Side-chain swaps in a minibinder against single-stranded DNA-binding protein

The target was single-stranded DNA-binding protein.

Target sequence: MNKVILVGRLAQDPEVRYTQTGKAVASFNLAVNRYVSQGQQQTDFIPIVAWERLAETCGNNLTKGQRILVEGRLQIRSYETADGQKRRVAEVVALSIEFLERKQTAAAGGGSGSSFDVSSIGSDVFPPEEEIPF

Starting binder sequence: GLSSFDELYALQSDLMNYVRENPGNLSEEEIDERVDAVREEFRRRKGDVSPDEFEMLGIQAFKFMIKYKGDKLLDEVADRLLEIYFDVRDQ

In silico complex, binder last:
Amino acid sequence: MNKVILVGRLAQDPEVRYTQTGKAVASFNLAVNRYVSQGQQQTDFIPIVAWERLAETCGNNLTKGQRILVEGRLQIRSYETADGQKRRVAEVVALSIEFLERKQTAAAGGGSGSSFDVSSIGSDVFPPEEEIPF
Amino acid sequence: GLSSFDELYALQSDLMNYVRENPGNLSEEEIDERVDAVREEFRRRKGDVSPDEFEMLGIQAFKFMIKYKGDKLLDEVADRLLEIYFDVRDQ
């Protein structure tokens, strides 16, 4: 059994590409908070890959900061850095995605404080591009 | 020697490196022949790897498309490698 269930927010808009025959592929990082120790907040950035119809759903419906539930499979692979060190990267291949927030929720009263702060994801927490594995 | 997965993984990266290291010096025919060789090896050796290992070859090709998104030739070759993954997976 290989099953991963994650709740988090998109660290960036999904990168969506189409192959020459029209198959969609999508990638993004999911920011997942760990429970706080000693008052510090820690965030994991989990690479998510989606294929085909699910990839199209990502491109059409997801933007940076949106809160989602991802069900998928964990894959671990190795790559070698330019200086010859081997690194491991974990990726989640998404099987399903559930939207956990309304896209436009203009606060109409007491519910306005529940939104995740997109600014905390968008400027300071994006992983470096060196994470691209091969 | 290397596992079947390691050999297929290297086959993709070696092709991408070869194209990257020879800018302007490769004919479309030479690239086509090398891509076709990768396709034949994927067909021949798909049964030697797990479904998850085979999927990682598709992920590698997709990551090359992301990495080389400014380079028309490298992007096109990575696209063709990703097409190989989908075609062979579905056979």

All structures and binding outcomes here were computed, and none was tested by experiment.

In the first trial, binding was evaluated for the binder swaps K63L and E83M, which hurt it severely in the prediction. K63 had hydrogen-bonded to target S27 and formed a salt bridge with E91, whereas leucine only grazed R77 and P133. E83 had hydrogen-bonded to target T19 and T21 and to the backbone of Q20 and T21. Methionine merely rested against T19, suggesting that this loop needed a polar partner. The starting design remained the current lead.

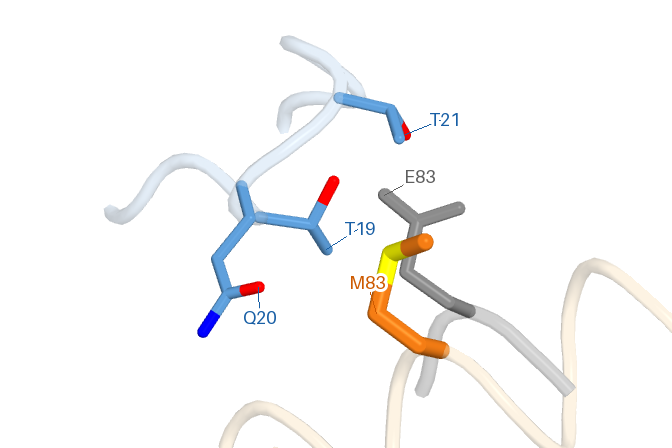
E83M beside target T19, Q20 and T21, with the old side chain gray, the new one orange and target residues blue. Dashes in these pictures mark polar contacts in a single prediction; a bond that most other predictions lack is treated as absent in the text.

In comparison to the current lead, the binder carrying E55W, K63F and K67I showed a large predicted loss of affinity. E55 had hydrogen-bonded to target W51 and Q75 and paired with R73, while K67 had lain against I132 and F134. The variant could not be placed reliably, so its contacts were unknown, although tryptophan could not have reproduced the salt bridge.

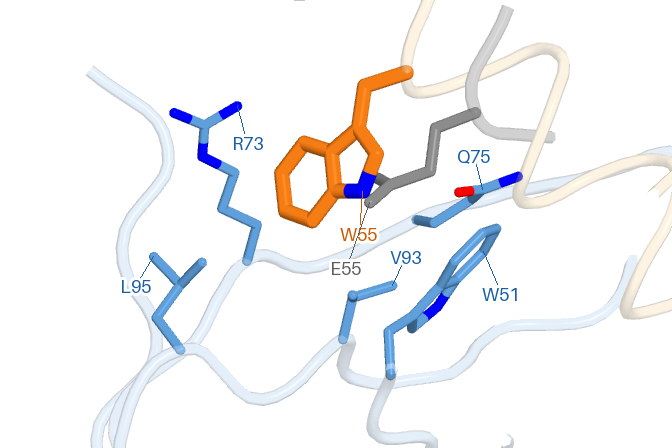
E55W with target W51, R73, Q75, V93 and L95.

After Q60F, M65E and E83S, the modelled affinity was much lower, and no dependable complex emerged. Q60 had only brushed target F134, but M65 had packed against R17 and bonded to it through the binder backbone. Serine at 83 was probably too short to reach across the target's T19–T21 loop, though its share of the loss was not isolated.

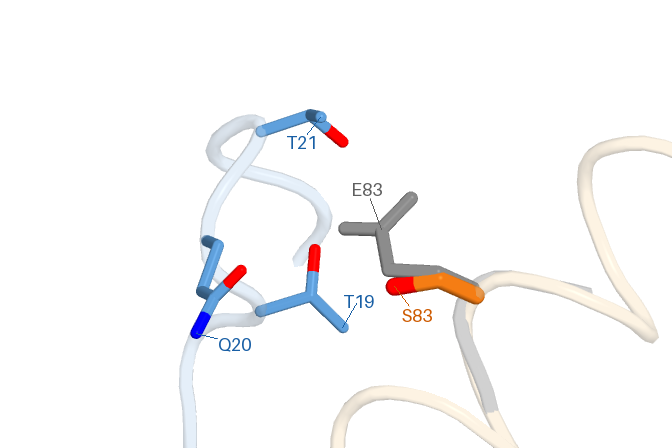
E83S, overlaid on the earlier pose, with target T19, Q20 and T21.

The K63E, I66T and E83K variant was expected to bind more weakly than the current lead. E63 gained a salt bridge with target R77 but sat near the like-charged E91, and T66 retained little of isoleucine's packing against E15. K83 gave up the hydrogen bonds to the T19–T21 loop, consistent with a need for an acceptor there.

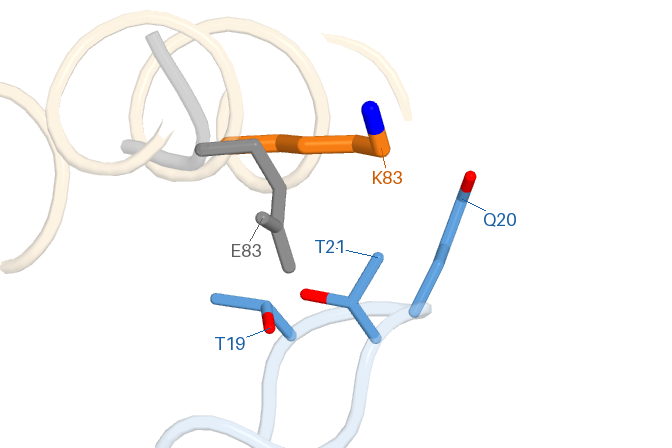
E83K with target T19, Q20 and T21.

When introduced together, E55K and M56V greatly impaired predicted binding. K55 still packed against target W51 and V93 but lost the bonds to W51, Q75 and R73. The shorter V56 kept contact with target Q75 and R77 but no longer reached I76. Both the missing carboxylate and the reduced reach may have contributed.

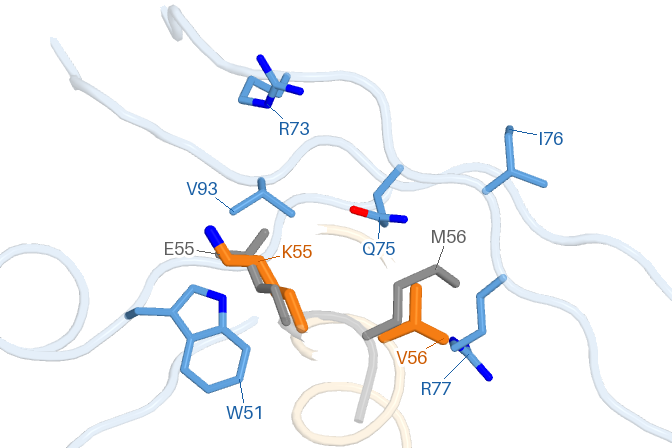
E55K and M56V with target W51, R73, Q75, I76, R77 and V93.

Evaluation of Q60A, L82A and F86Y predicted that they hurt binding badly, and the binding mode was left uncertain. L82 and F86 had both covered target T19, V25 and W51, with F86 extending to K23 and E52. Alanine may have left a gap over this largely nonpolar patch, while the added hydroxyl at 86 could not be judged separately.

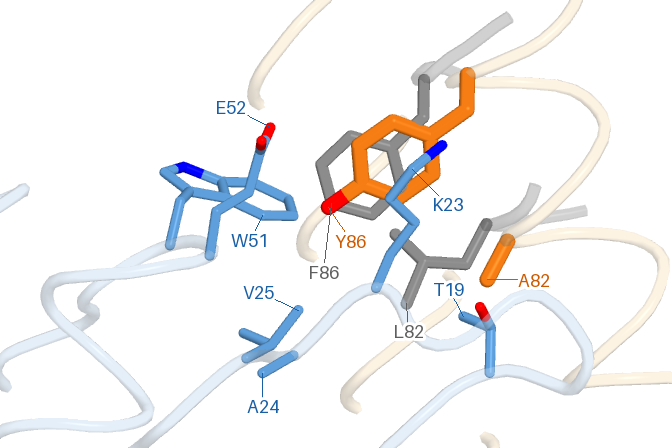
F86Y and L82A with target T19, K23, A24, V25, W51 and E52.

Relative to the current lead, the binder with L82E, F86D and R89N suffered a steep drop in computed affinity. No reliable arrangement was found. Carboxylates were plausibly poor replacements for hydrophobic groups facing target V25 and W51, and asparagine lacked the charge through which R89 had paired with target E52.

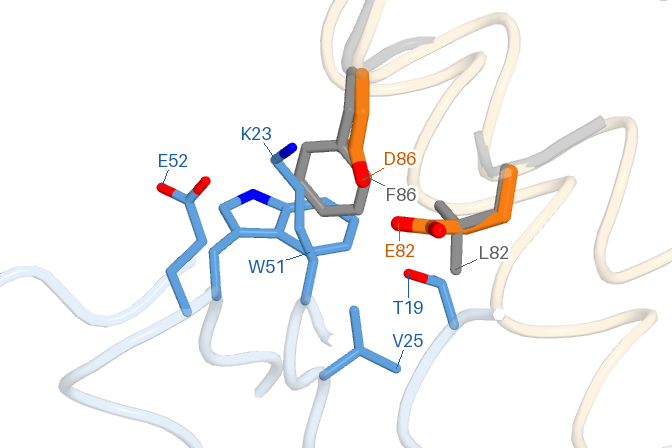
F86D and L82E, overlaid on the earlier pose, with target T19, K23, V25, W51 and E52.

After G58F and R89L, predicted affinity was far lower, and the binder's placement was again doubtful. G58 had lain just within reach of target W51, where a phenyl ring may not have fitted. Leucine at 89 also ruled out the salt bridge to target E52.

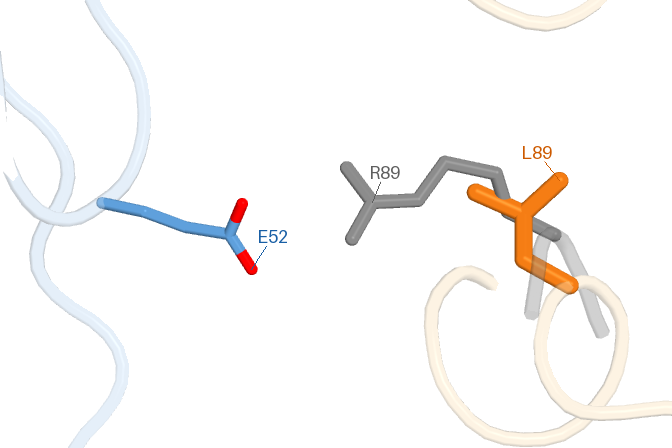
R89L, overlaid on the earlier pose, with target E52.

The F64Y and L82I variant was projected to bind much more weakly than the current lead, with no trustworthy complex. F64 had made no consistent target contact, and isoleucine preserved the hydrophobicity of L82, so the contacts did not readily explain the loss. Side-chain shape at 82 may have mattered.

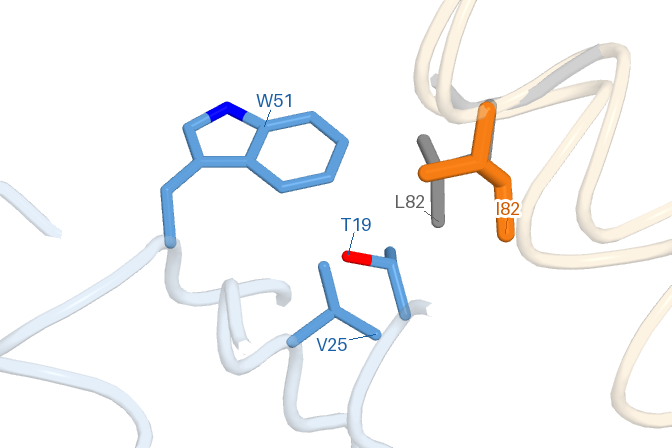
L82I, overlaid on the earlier pose, with target T19, V25 and W51.

Introducing D52Q, K67W and E76Q sharply impaired modelled binding. Neutral Q52 lost the salt bridge to target R73, and W67 touched I132 but no longer F134. Binder position 76 had no lasting target contact in either form. The lost charge pair and reduced packing on the target's tail were both plausible causes.

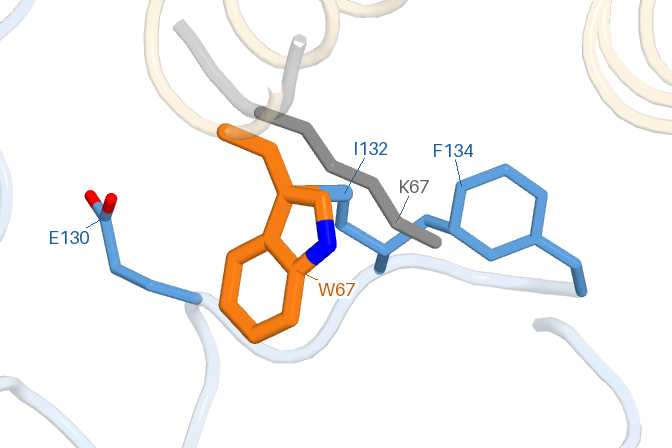
K67W with target E130, I132 and F134.

Binding was next evaluated for Y9F, I66V and Y85I, which weakened it in the model. Without the hydroxyl, F9 lost the hydrogen bond to target R77 and packed against Y79 instead of F134. V66 still met target E15, but I85 lost tyrosine's contact with W51. Either tyrosine may therefore have been useful.

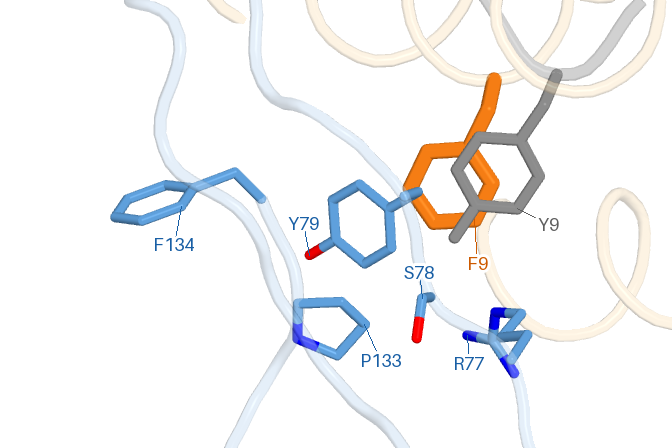
Y9F with target R77, S78, Y79, P133 and F134.

Compared with the current lead, the binder carrying M56K and F62Y showed a predicted gain in affinity. K56 preserved the packing against target Q75 and R77 and hydrogen-bonded to the backbone of I76. Y62 stayed against target R17, V25, A26 and S27, lost V49, and added hydrogen bonds to S27 and the backbone of E15 and S27. Both swaps thus kept similar bulk while offering polar tips to the target's strands, which probably outweighed binder L82 losing contact with V25 and W51. The pair was carried forward as the current lead.

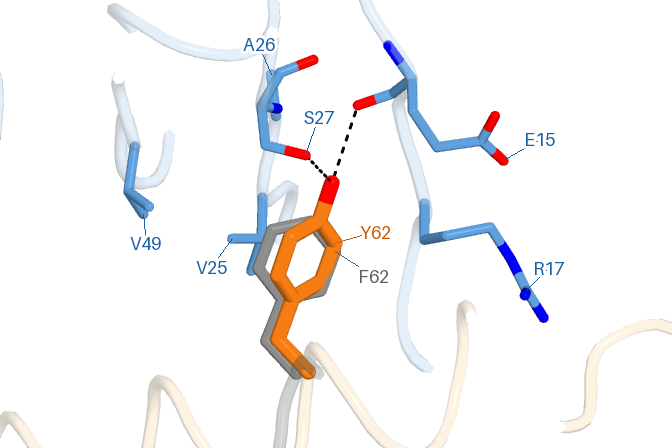
F62Y with target E15, R17, V25, A26, S27 and V49.

After E55A and L82E were made in this new background, computed affinity was much lower and the complex was poorly defined. Alanine could not supply the bonds of E55 to target W51, R73 and Q75. L82 had by then been touching only target T19, but a charge near the nonpolar patch may still have been costly.

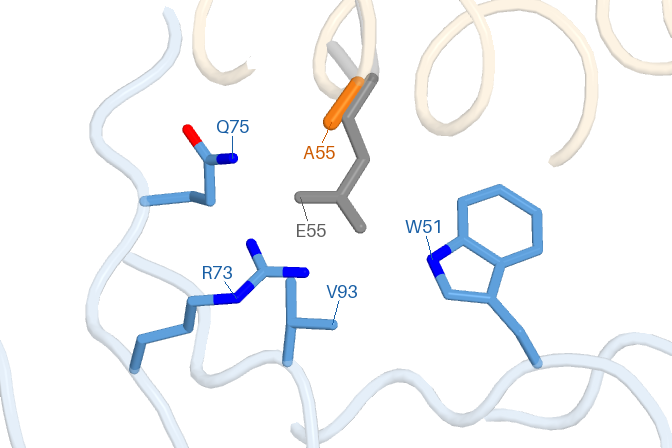
E55A, overlaid on the earlier pose, with target W51, R73, Q75 and V93.

The E55M and I66V variant was expected to bind far more weakly than the current lead. M55 retained the packing against target W51 and V93 without the polar bonds, again suggesting that packing alone was insufficient. V66 kept target E15 but lost R17, which I66 had reached in the current lead. The salt bridge from binder K63 to target E91 also disappeared.

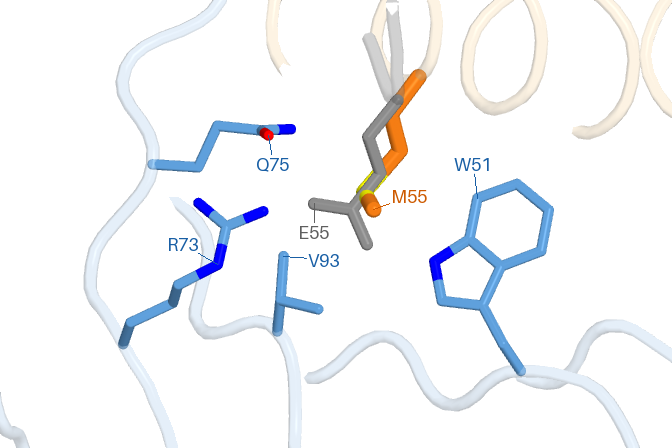
E55M with target W51, R73, Q75 and V93.

When placed in the binder, E55I and R89Q heavily impaired predicted binding, leaving no credible docking geometry. Glutamine removed a positive charge near target K23, but also the charge that had paired with E52. Isoleucine, like the other replacements for E55, offered no carboxylate to target R73.

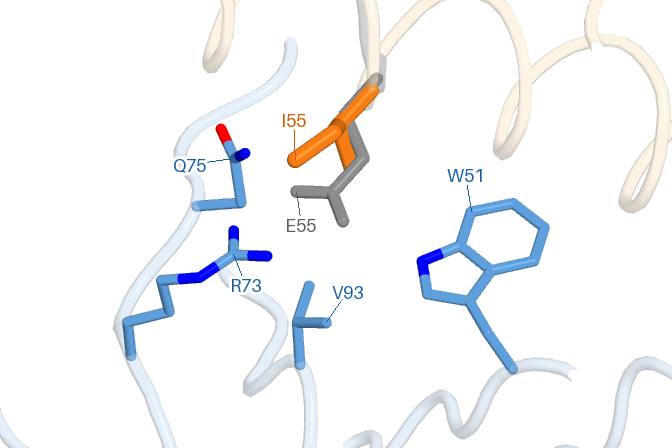
E55I, overlaid on the earlier pose, with target W51, R73, Q75 and V93.

Binding was evaluated for K63Y, D79M and L81M, which together helped it in the prediction. In the current lead, K63 had paired with target E91 but sat close to the positively charged R77. Tyrosine gave up the salt bridge, removed that likely repulsion and packed against R77, I132 and P133. M79 kept the packing on target T19 and Q20 without aspartate's bond to the Q20 backbone, and position 81 remained out of steady contact. Binder I59, K67 and L82 also gained contacts with target E91, I132 and V25, respectively. Improved packing may have explained the gain, but no single swap could be credited, and all were retained.

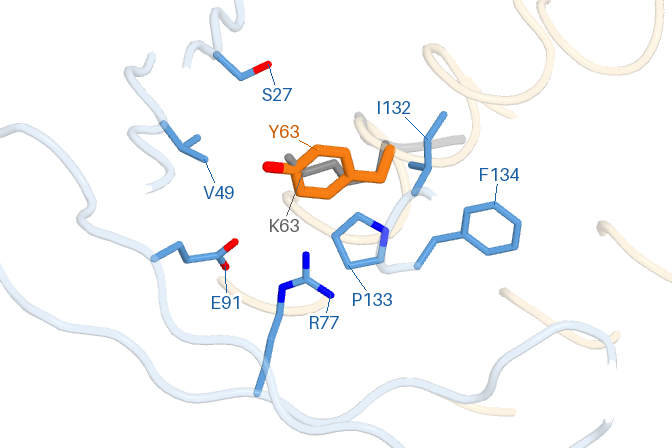
K63Y with target S27, V49, R77, E91, I132, P133 and F134.

The best design overall combined M56K, F62Y, K63Y, D79M and L81M. Its interface was modelled with confidence, and it was predicted to bind better than the starting design.

Final binder sequence: GLSSFDELYALQSDLMNYVRENPGNLSEEEIDERVDAVREEFRRRKGDVSPDEFEKLGIQAYYFMIKYKGDKLLDEVAMRMLEIYFDVRDQ

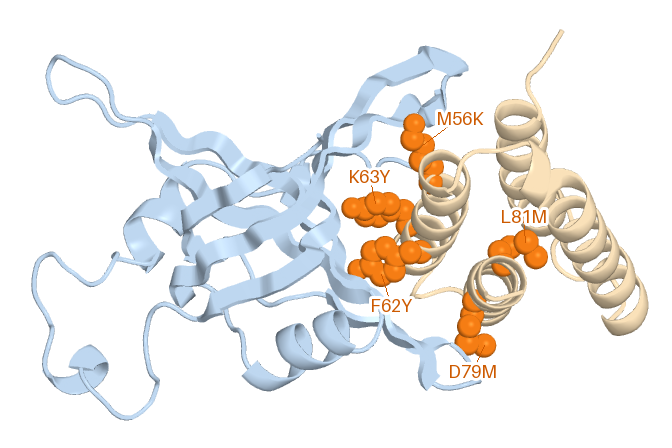
The final complex, with the target pale blue, the binder pale orange and side chains that differ from the start as orange spheres.

Taken together, the predictions favored glutamate at binder position 55, facing target W51, R73 and Q75, and at 83, facing the T19–T21 loop. They also favored keeping L82, Y85 and F86 over the target's T19, V25 and W51 patch, and D52 and R89 opposite target R73 and E52. Binder Y9, I66 and K67 appeared worth preserving for their contacts with the target's strands and tail. The gains came with lysine at 56 and tyrosine at 62, which combined packing with backbone hydrogen bonds, and with tyrosine at 63 against target R77 and the tail. Leucine, phenylalanine and glutamate at 63 appeared only in poorer variants. Because swaps were always grouped, these assignments remained inferences, but the predictions consistently disfavored removing either key glutamate, shrinking, reshaping or charging L82, and neutralizing R89.